The binder covered a patch of Chitiniphilus thioredoxin made up of a tryptophan-bearing loop and a neighbouring stretch rich in leucines and acidic residues. It was a 70-residue minibinder, and it met this surface with its first helix and one loop. All structures and binding outcomes described here were computed, and none was measured.

Target sequence: MQPSPEPIALLDPWTDARRIAERLNQADTRACLVLGAQAWCEKCRALYPGLVEAALAEQQRHPLHLWLWLDLEDHAEFIGDYLPEDLPELLCFERGQLIHRRVLEPGADLAGLPPTGAGSANDPAVAILQSLRQANWGA

Starting binder sequence: NNSRRSKALRGLIRFIEKKRSDFEYLTREEAKEFMKNNSIKLSDEAFEYFWEGYQEYVKRVREEERRRNQ

Co-folded model of the target and the binder:
Amino acid sequence: MQPSPEPIALLDPWTDARRIAERLNQADTRACLVLGAQAWCEKCRALYPGLVEAALAEQQRHPLHLWLWLDLEDHAEFIGDYLPEDLPELLCFERGQLIHRRVLEPGADLAGLPPTGAGSANDPAVAILQSLRQANWGA
Amino acid sequence: NNSRRSKALRGLIRFIEKKRSDFEYLTREEAKEFMKNNSIKLSDEAFEYFWEGYQEYVKRVREEERRRNQ
Repeated sequence: MQPSPEPIALLDPWTDARRIAERLNQADTRACLVLGAQAWCEKCRALYPGLVEAALAEQQRHPLHLWLWLDLEDHAEFIGDYLPEDLPELLCFERGQLIHRRVLEPGADLAGLPPTGAGSANDPAVAILQSLRQANWGA
Repeated sequence: NNSRRSKALRGLIRFIEKKRSDFEYLTREEAKEFMKNNSIKLSDEAFEYFWEGYQEYVKRVREEERRRNQ
């Protein structure tokens, strides 16, 4: 049994690329991607501390689940052509399928994240997972 | 070096392009109103940096359209 990974609230693909790719290649990994823009999105800045707390709490219950921050300004190469309807947007994946998409609003109850849902392998956001599986983005 | 700042504001330009009218690019005043209406907050310095990038984006797109129509 491998030791649980050290909890890091929201991973950054540029600094954590190898860890992200390794986890995404494991079966049954759940990945929660939060799309935002710290430089200009007021809702994103307001919600960010609560998202960090929710991710840490969920990771204590499920250490192998991933939580990533994808910033429209910093992570465009991973996001590709996908554009969220509004920000911040939560995208949750399980077994390569999008199981939940939700625009988060201030005051939302974050304690129930990640939610459950029926999966879709054909959603345009699935391409983000392929970009994240390539561990060489930081080379 | 401004290369990272330029890159950092491309996300905002793409977000605006998804939400704007298909027939007209924003004026400076419309961009400020758009930001107010969409909970987008920039310092005055960051807004000017964005605005320069937006104008270059529009210029490049219009030049590409002209070349395709020759």

In the starting model, the binder's first helix lay against target Trp40, Glu73, Leu83, Asp86 and Leu87, while binder residues 39 to 42 ran alongside target Trp40 and Glu42. Each trial made substitutions in the baseline, the best binder up to that point.

## Trial 1

Arg4Met/Ala8Ser/Leu9Ala/Lys18Gln altered the first helix. Arg4 had grazed target Asp74, Ala8 and the Leu9 backbone had met target Glu73, and Lys18 had rested on target Leu83. With these substitutions, binding was expected to decrease relative to the baseline. The variant could not be placed reliably on the target, and the loss could not be assigned to any one change.

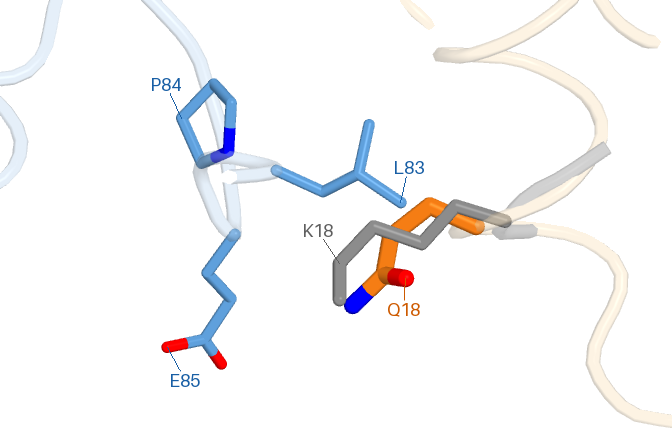
Lys18Gln near target Leu83, Pro84 and Glu85, with the old side chain in gray, the new one in orange and target residues in blue. Here and below, any dashes link polar atoms that lie close in one sampled model; only those that persist from model to model count as bonds in the text.

## Trial 2

In Lys7Phe/Leu9Tyr/Leu12Ala/Phe15Gln, Lys7 had lacked a consistent partner, and the Leu9 and Leu12 backbones had hydrogen-bonded to target Glu73. Leu12 and Phe15 had both touched target Trp40, with Phe15 also reaching Asp86 and Leu87. The target was predicted to be bound far worse than by the baseline. No dependable binding geometry emerged. Stripping hydrophobic surface from around the tryptophan was a plausible cause, though not an isolated one.

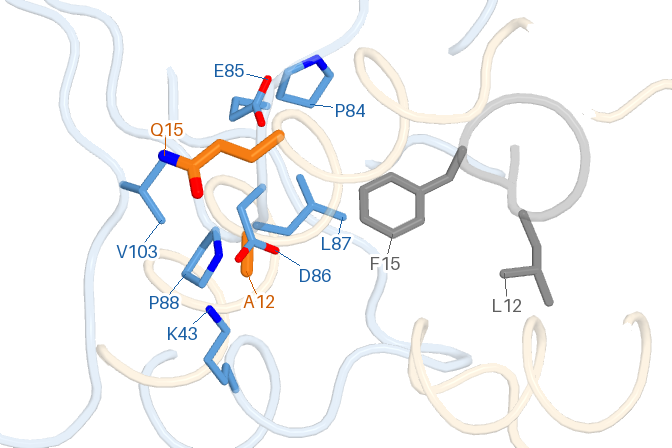
Phe15Gln and Leu12Ala, laid onto the baseline pose, near target Pro84, Asp86 and Leu87.

## Trial 3

Leu12Ile exchanged the leucine lying against target Trp40 for its isomer. Predicted affinity fell far below that of the baseline, and the complex became uncertain. Isoleucine is equally hydrophobic but branches closer to the backbone, so the result suggested that shape mattered at this position.

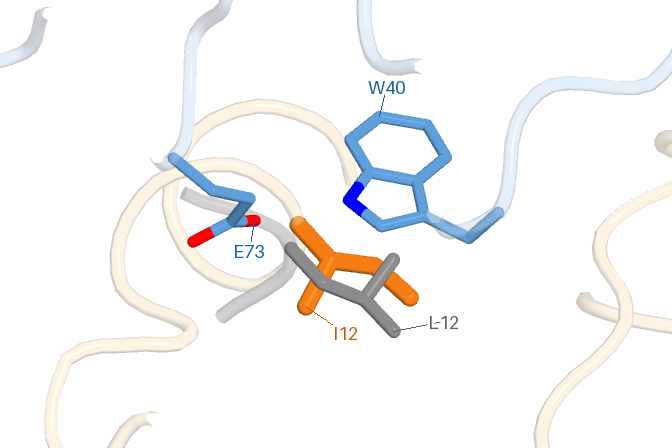
Leu12Ile beside target Trp40 and Glu73.

## Trial 4

Ile40Phe enlarged a binder loop residue that contacted target Trp40. The substitution loosened modelled binding. The new ring still touched the tryptophan, and binder Phe15 gained a contact with target Leu72, so the contacts did not explain the decline.

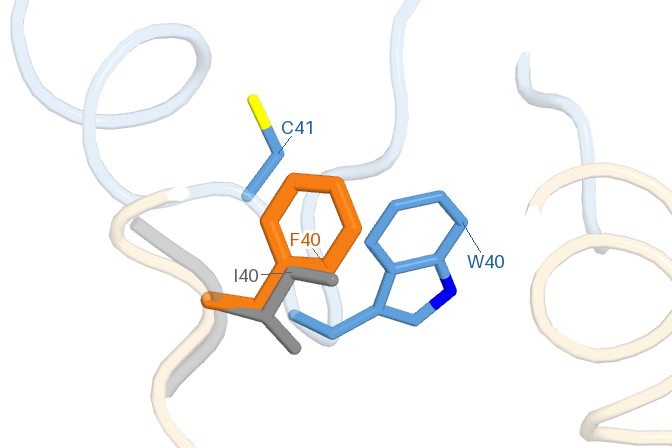
Binder Ile40Phe beside target Trp40 and Cys41.

## Trial 5

Lys7Tyr/Leu12Asn/Arg14Tyr/Lys18His replaced the unengaged Lys7, the Leu12 next to target Trp40, and Arg14 and Lys18, which both leaned on target Leu83. Arg14 had also hydrogen-bonded to the backbone of target Gly80. Against the baseline, the variant ranked far lower for predicted binding, and its placement was unresolved. A polar asparagine in place of Leu12 may have been enough, given trial 3, but the other changes could have contributed.

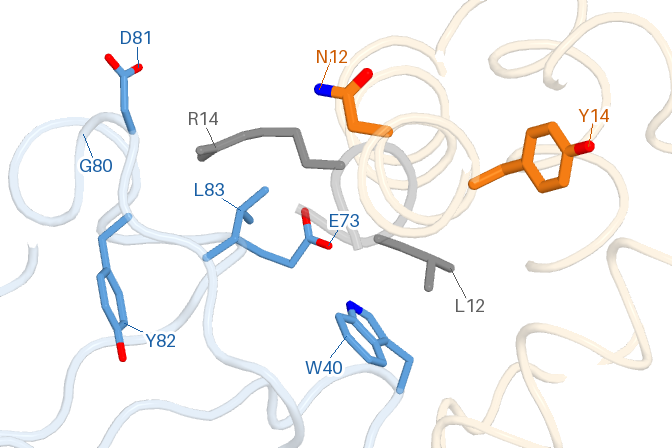
Arg14Tyr and Leu12Asn, laid onto the baseline pose, near target Trp40, Glu73, Gly80 and Leu83.

## Trial 6

Lys41Pro changed a binder loop residue that shared a main-chain hydrogen bond with target Trp40 and lay against target Glu42. With proline introduced, binding was predicted to weaken. The hydrogen bond disappeared, leaving only glancing contact with target Trp40, Glu42 and Arg45. Proline has no amide hydrogen and restricts the backbone, which probably disrupted the pairing of the two loops.

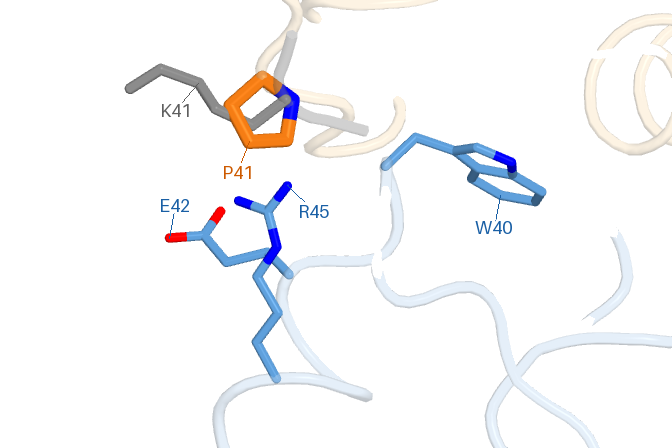
Lys41Pro beside target Trp40, Glu42 and Arg45.

## Trial 7

Phe15Met removed the aromatic ring that sat against target Trp40, Asp86 and Leu87. Binding was expected to drop sharply from the baseline, and no trustworthy complex was obtained. Although hydrophobic, the flexible methionine probably could not reproduce the broad, flat face of the ring.

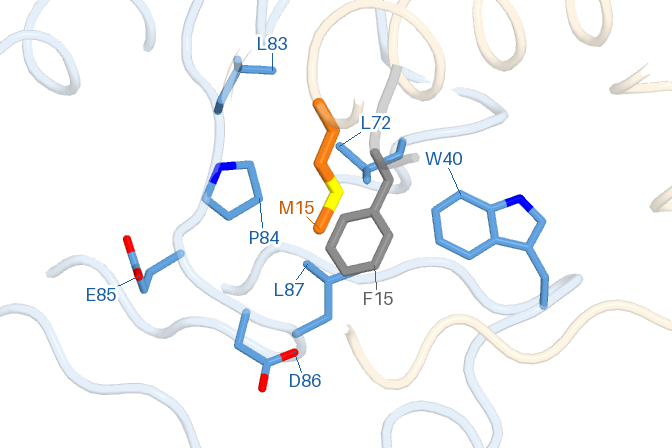
Phe15Met among target Trp40, Leu72, Asp86 and Leu87.

## Trial 8

Leu12Phe put an aromatic ring in place of the leucine touching target Trp40. The target was predicted to be held much less well than by the baseline, with no well-defined orientation for the binder. Together with the isoleucine result, this pointed to a closely fitted site where hydrophobicity alone was insufficient.

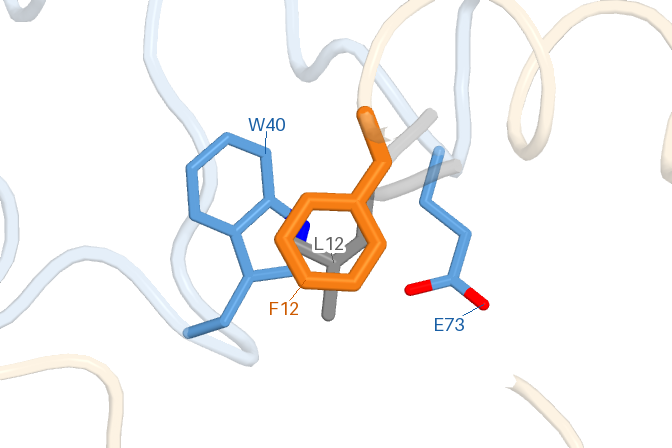
Leu12Phe beside target Trp40 and Glu73.

## Trial 9

Arg14Tyr, on its own, replaced the arginine that rested on target Leu83 and hydrogen-bonded to the Gly80 backbone. Computed affinity decreased relative to the baseline. Tyrosine lost the hydrogen bond and only brushed the leucine. Arginine's long, flexible chain and hydrogen-donating tip appeared better suited to reaching this stretch of target backbone.

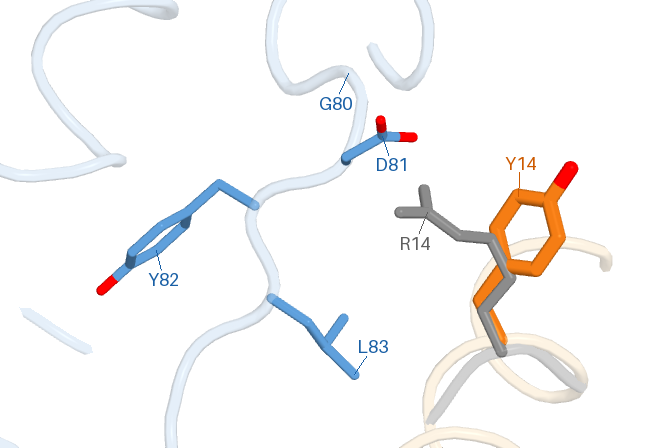
Arg14Tyr near target Gly80, Asp81 and Leu83.

## Trial 10

Arg4Asn/Phe15Lys/Lys18Arg/Ile40Phe involved both binding segments. Arg4 had been marginally in contact with target Asp74, Lys18 had touched target Leu83, and Phe15 and Ile40 had both met target Trp40. The combination greatly loosened predicted binding and left the complex poorly defined. A charge in place of the Phe15 ring was a likely contributor, although Ile40Phe had also been unfavorable alone.

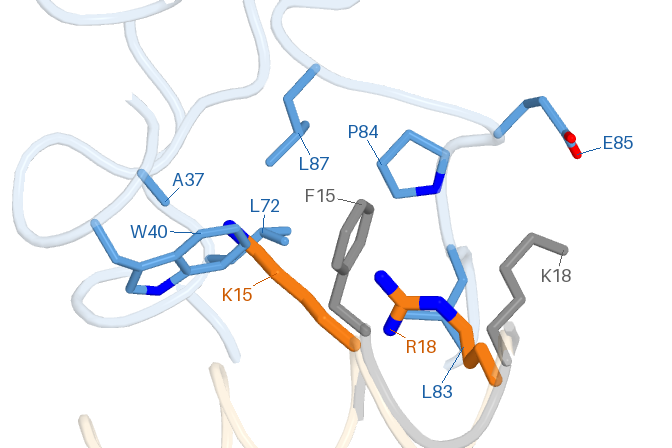
Phe15Lys and Lys18Arg, laid onto the baseline pose, near target Trp40, Leu83 and Leu87.

## Trial 11

Leu9Ala/Arg10His/Lys41Arg/Leu42Phe changed two helix residues whose backbones bonded to target Glu73, along with the loop residues Lys41 and Leu42, which lay along target Glu42 and Trp40. The variant ranked below the baseline for modelled binding. Its position on the target was too uncertain to show whether the helix or the loop was responsible.

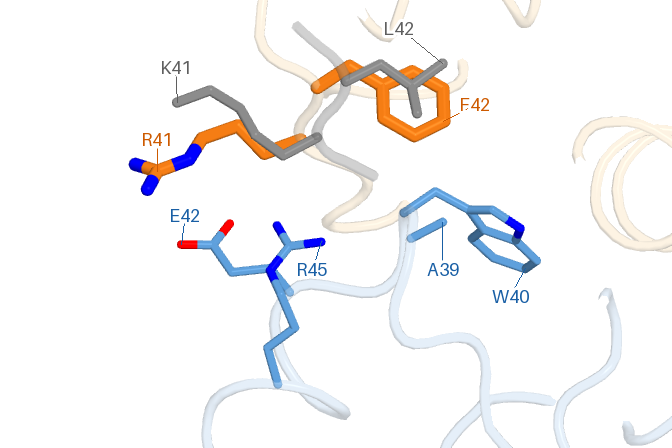
Lys41Arg and Leu42Phe near target Ala39, Trp40, Glu42 and Arg45.

## Trial 12

Leu42Tyr replaced a binder loop leucine in contact with target Trp40. With this change, binding was predicted to weaken greatly, and the binder found no reliable seat. The space beside the tryptophan may have been too tight for an aromatic ring, a reading also compatible with Leu42Phe in trial 11.

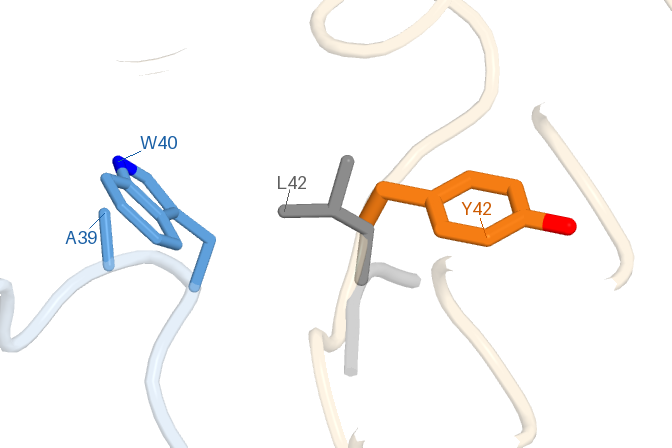
Leu42Tyr beside target Ala39 and Trp40.

## Trial 13

Tyr49Asp lay in the binder's third helix, where the tyrosine had made no lasting contact with the target. Binding was expected to increase relative to the baseline, and the variant became the new baseline. The aspartate did not engage the target either, so the contacts offered no explanation. An indirect effect through the binder's own fold was possible.

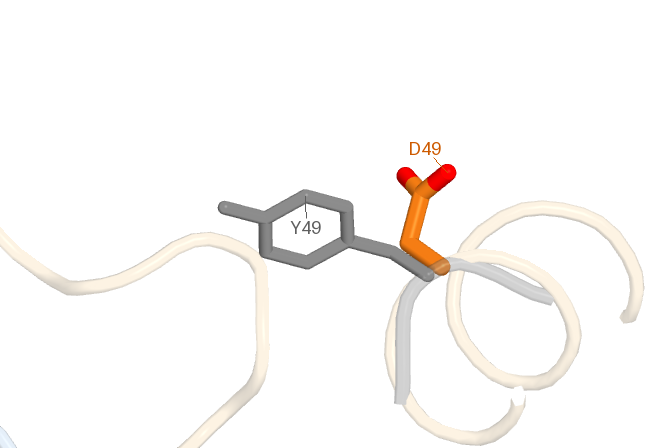
Tyr49Asp, with no target residue close enough to be drawn.

## Trial 14

Phe15Ile replaced the ring that, in the current baseline, contacted target Trp40 and Leu87. The target was predicted to be bound far more weakly, and no convincing arrangement of the complex remained. As with methionine, an aliphatic side chain seemed unable to fill the space that the ring had occupied.

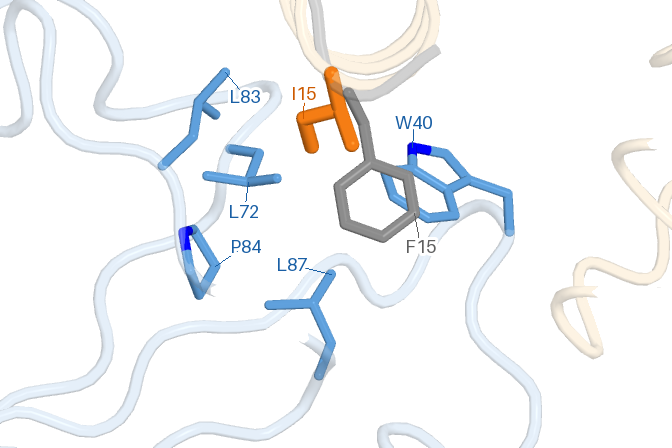
Phe15Ile, laid onto the baseline pose, among target Trp40, Leu72 and Leu87.

## Trial 15

Lys18Arg exchanged one long basic residue for another at the binder's contact with target Leu83. Predicted affinity roughly matched that of the baseline, and the substitution was not kept. Arginine made the same contact, presumably because both side chains offer an aliphatic stem for the leucine to rest against.

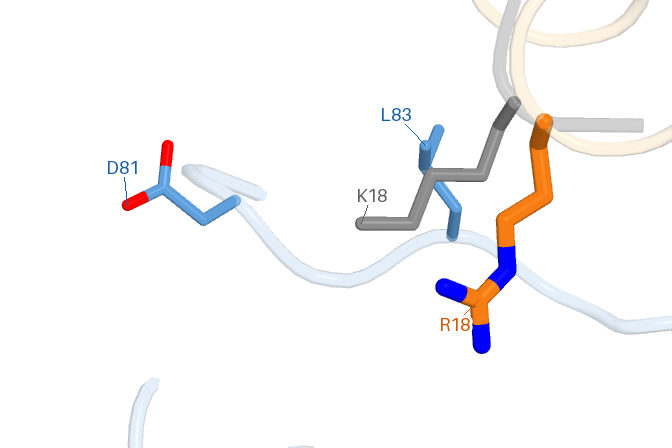
Lys18Arg near target Asp81 and Leu83.

## Trial 16

Thr27Ser removed a methyl group from a binder loop residue with no regular partner on the target. The substitution tightened modelled binding and was carried forward with Tyr49Asp. The serine also stayed out of the interface. Elsewhere, binder Arg14 gained a hydrogen bond to the target Asp81 backbone, while binder Lys19 lost one to the Glu85 backbone. A small shift in pose may have been involved, but this exchange did not clearly account for the gain.

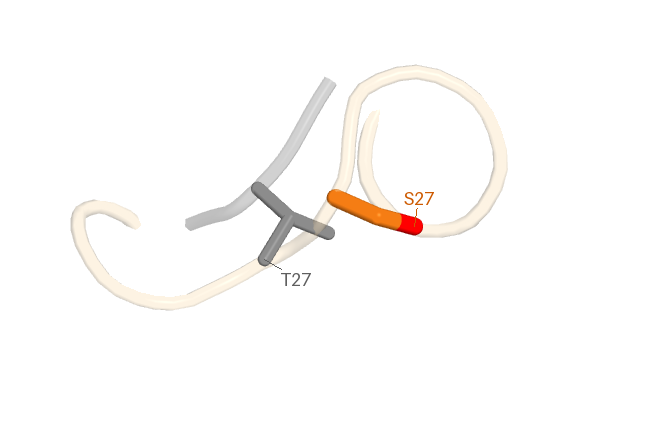
Thr27Ser, with the old binder laid onto the new pose and no target residue close enough to be drawn.

## Trial 17

Phe15Tyr added a hydroxyl to the ring contacting target Trp40, Asp86 and Leu87. The variant ranked lower than the baseline for predicted binding. Tyrosine kept Trp40 and Leu87 and touched Leu72 instead of Asp86. Binder Leu9 reached target Trp40 and Lys19 regained its bond to target Glu85, but Arg14 lost target Asp81 and Leu83, and Ser39 lost target Lys43. The hydroxyl, which found no hydrogen-bond partner on the target, may have nudged the helix aside.

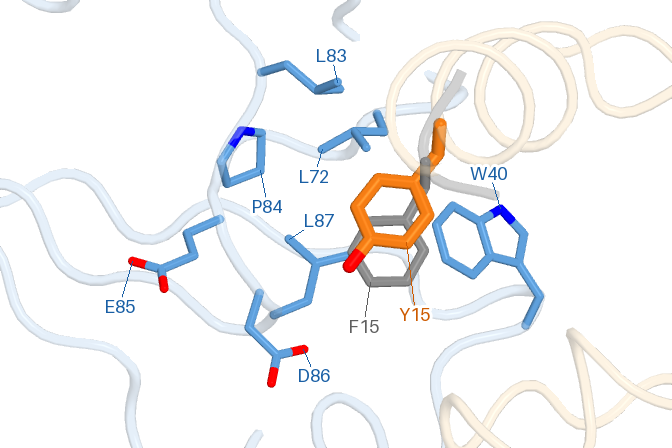
Phe15Tyr among target Trp40, Leu72, Asp86 and Leu87.

## Trial 18

Ala8Arg/Gly11Ile/Phe15Tyr/Lys41Val spanned the helix and loop. Ala8 had skimmed target Glu73, the Gly11 backbone had bonded to it, and Phe15 had touched target Trp40, Asp86 and Leu87. Lys41 had lain against target Glu42, with its backbone bonded to Trp40 and Arg45. With all four introduced, binding was predicted to improve, and the variant became the baseline.

Arg8 settled against target Glu73, and Ile11 covered Leu72 and Glu73, where glycine had offered no side chain. Tyr15 kept the phenylalanine's contacts and added a hydrogen bond to the target Leu87 backbone, while Val41 preserved the lysine's interactions. Binder Lys7 gained a salt bridge with target Glu77, and Lys19 bonded to the Glu85 backbone. Target Glu73 lost its contact with Leu9 and its hydrogen bonds to the Arg10, Gly11 and Leu12 backbones.

The helix may have reseated so that the tyrosine hydroxyl could be satisfied, which would reconcile this result with trial 17. No single substitution could be credited.

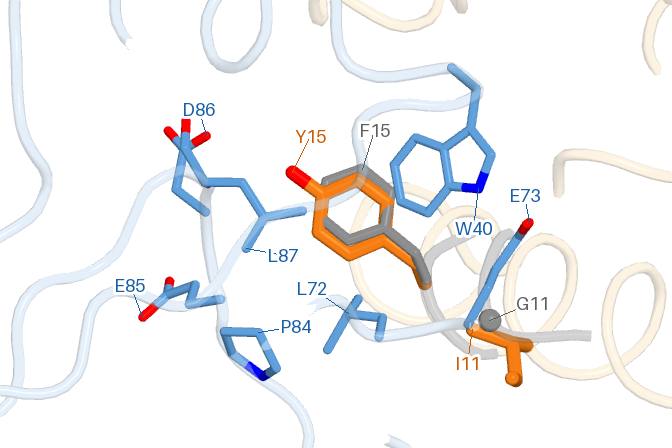
Phe15Tyr and Gly11Ile near target Trp40, Leu72, Glu73 and Leu87.

## Trial 19

Val41Thr swapped a methyl for a hydroxyl on the binder residue that touched target Glu42 and bonded through its backbone to Trp40 and Arg45. Binding was expected to decrease relative to the baseline. Threonine retained the main-chain bond to Trp40 but lost the other interactions. Since lysine and valine had both maintained them, nonpolar carbon near the backbone was probably what suited this site.

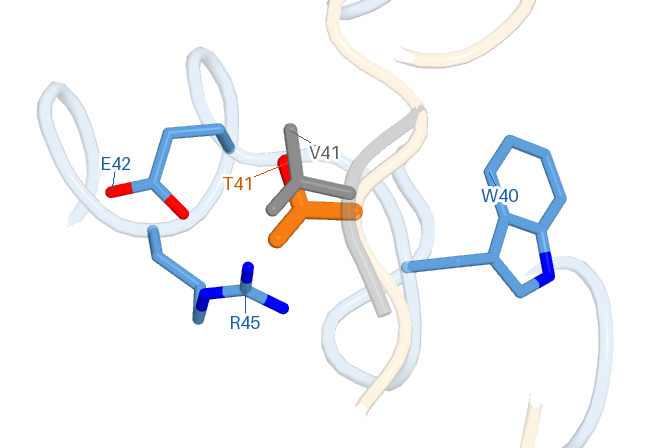
Val41Thr beside target Trp40, Glu42 and Arg45.

## Final design

The best design was the trial 18 variant, which differed from the start by Ala8Arg/Gly11Ile/Phe15Tyr/Thr27Ser/Lys41Val/Tyr49Asp. Its predicted binding was far better than that of the starting binder, and its interface was modelled with confidence.

Final binder sequence: NNSRRSKRLRILIRYIEKKRSDFEYLSREEAKEFMKNNSIVLSDEAFEDFWEGYQEYVKRVREEERRRNQ

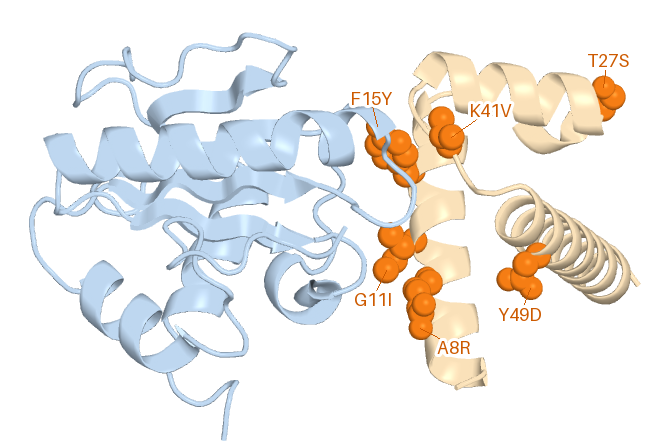
The final complex, with the target in pale blue, the binder in pale orange and the side chains that differ from the start as orange spheres.

## What the predictions favored

The predictions favored a closely fitted hydrophobic cluster around target Trp40, formed by binder Leu12, Ile40, Leu42 and an aromatic ring at position 15. That ring could be phenylalanine or tyrosine, with tyrosine favored only alongside the other trial 18 substitutions, where it bonded to the target Leu87 backbone. Binder position 41 needed a backbone free to pair with target Trp40 and a side chain offering nonpolar contact to Glu42, as valine and lysine did.

Around this core, the best model placed Ile11 over target Leu72 and Glu73, and long basic side chains along the acidic rim. Binder Lys7 met target Glu77, Arg8 met Glu73, Arg14 met Asp81 and Leu83, and Lys19 met Glu85 and Asp86. Position 18 accepted lysine or arginine against target Leu83. Away from the interface, Ser27 and Asp49 were favored for reasons the contacts did not reveal.

The predictions argued against aromatic rings at binder positions 12, 40 and 42, isoleucine at 12, tyrosine at 14, non-aromatic residues at 15, and proline or threonine at 41.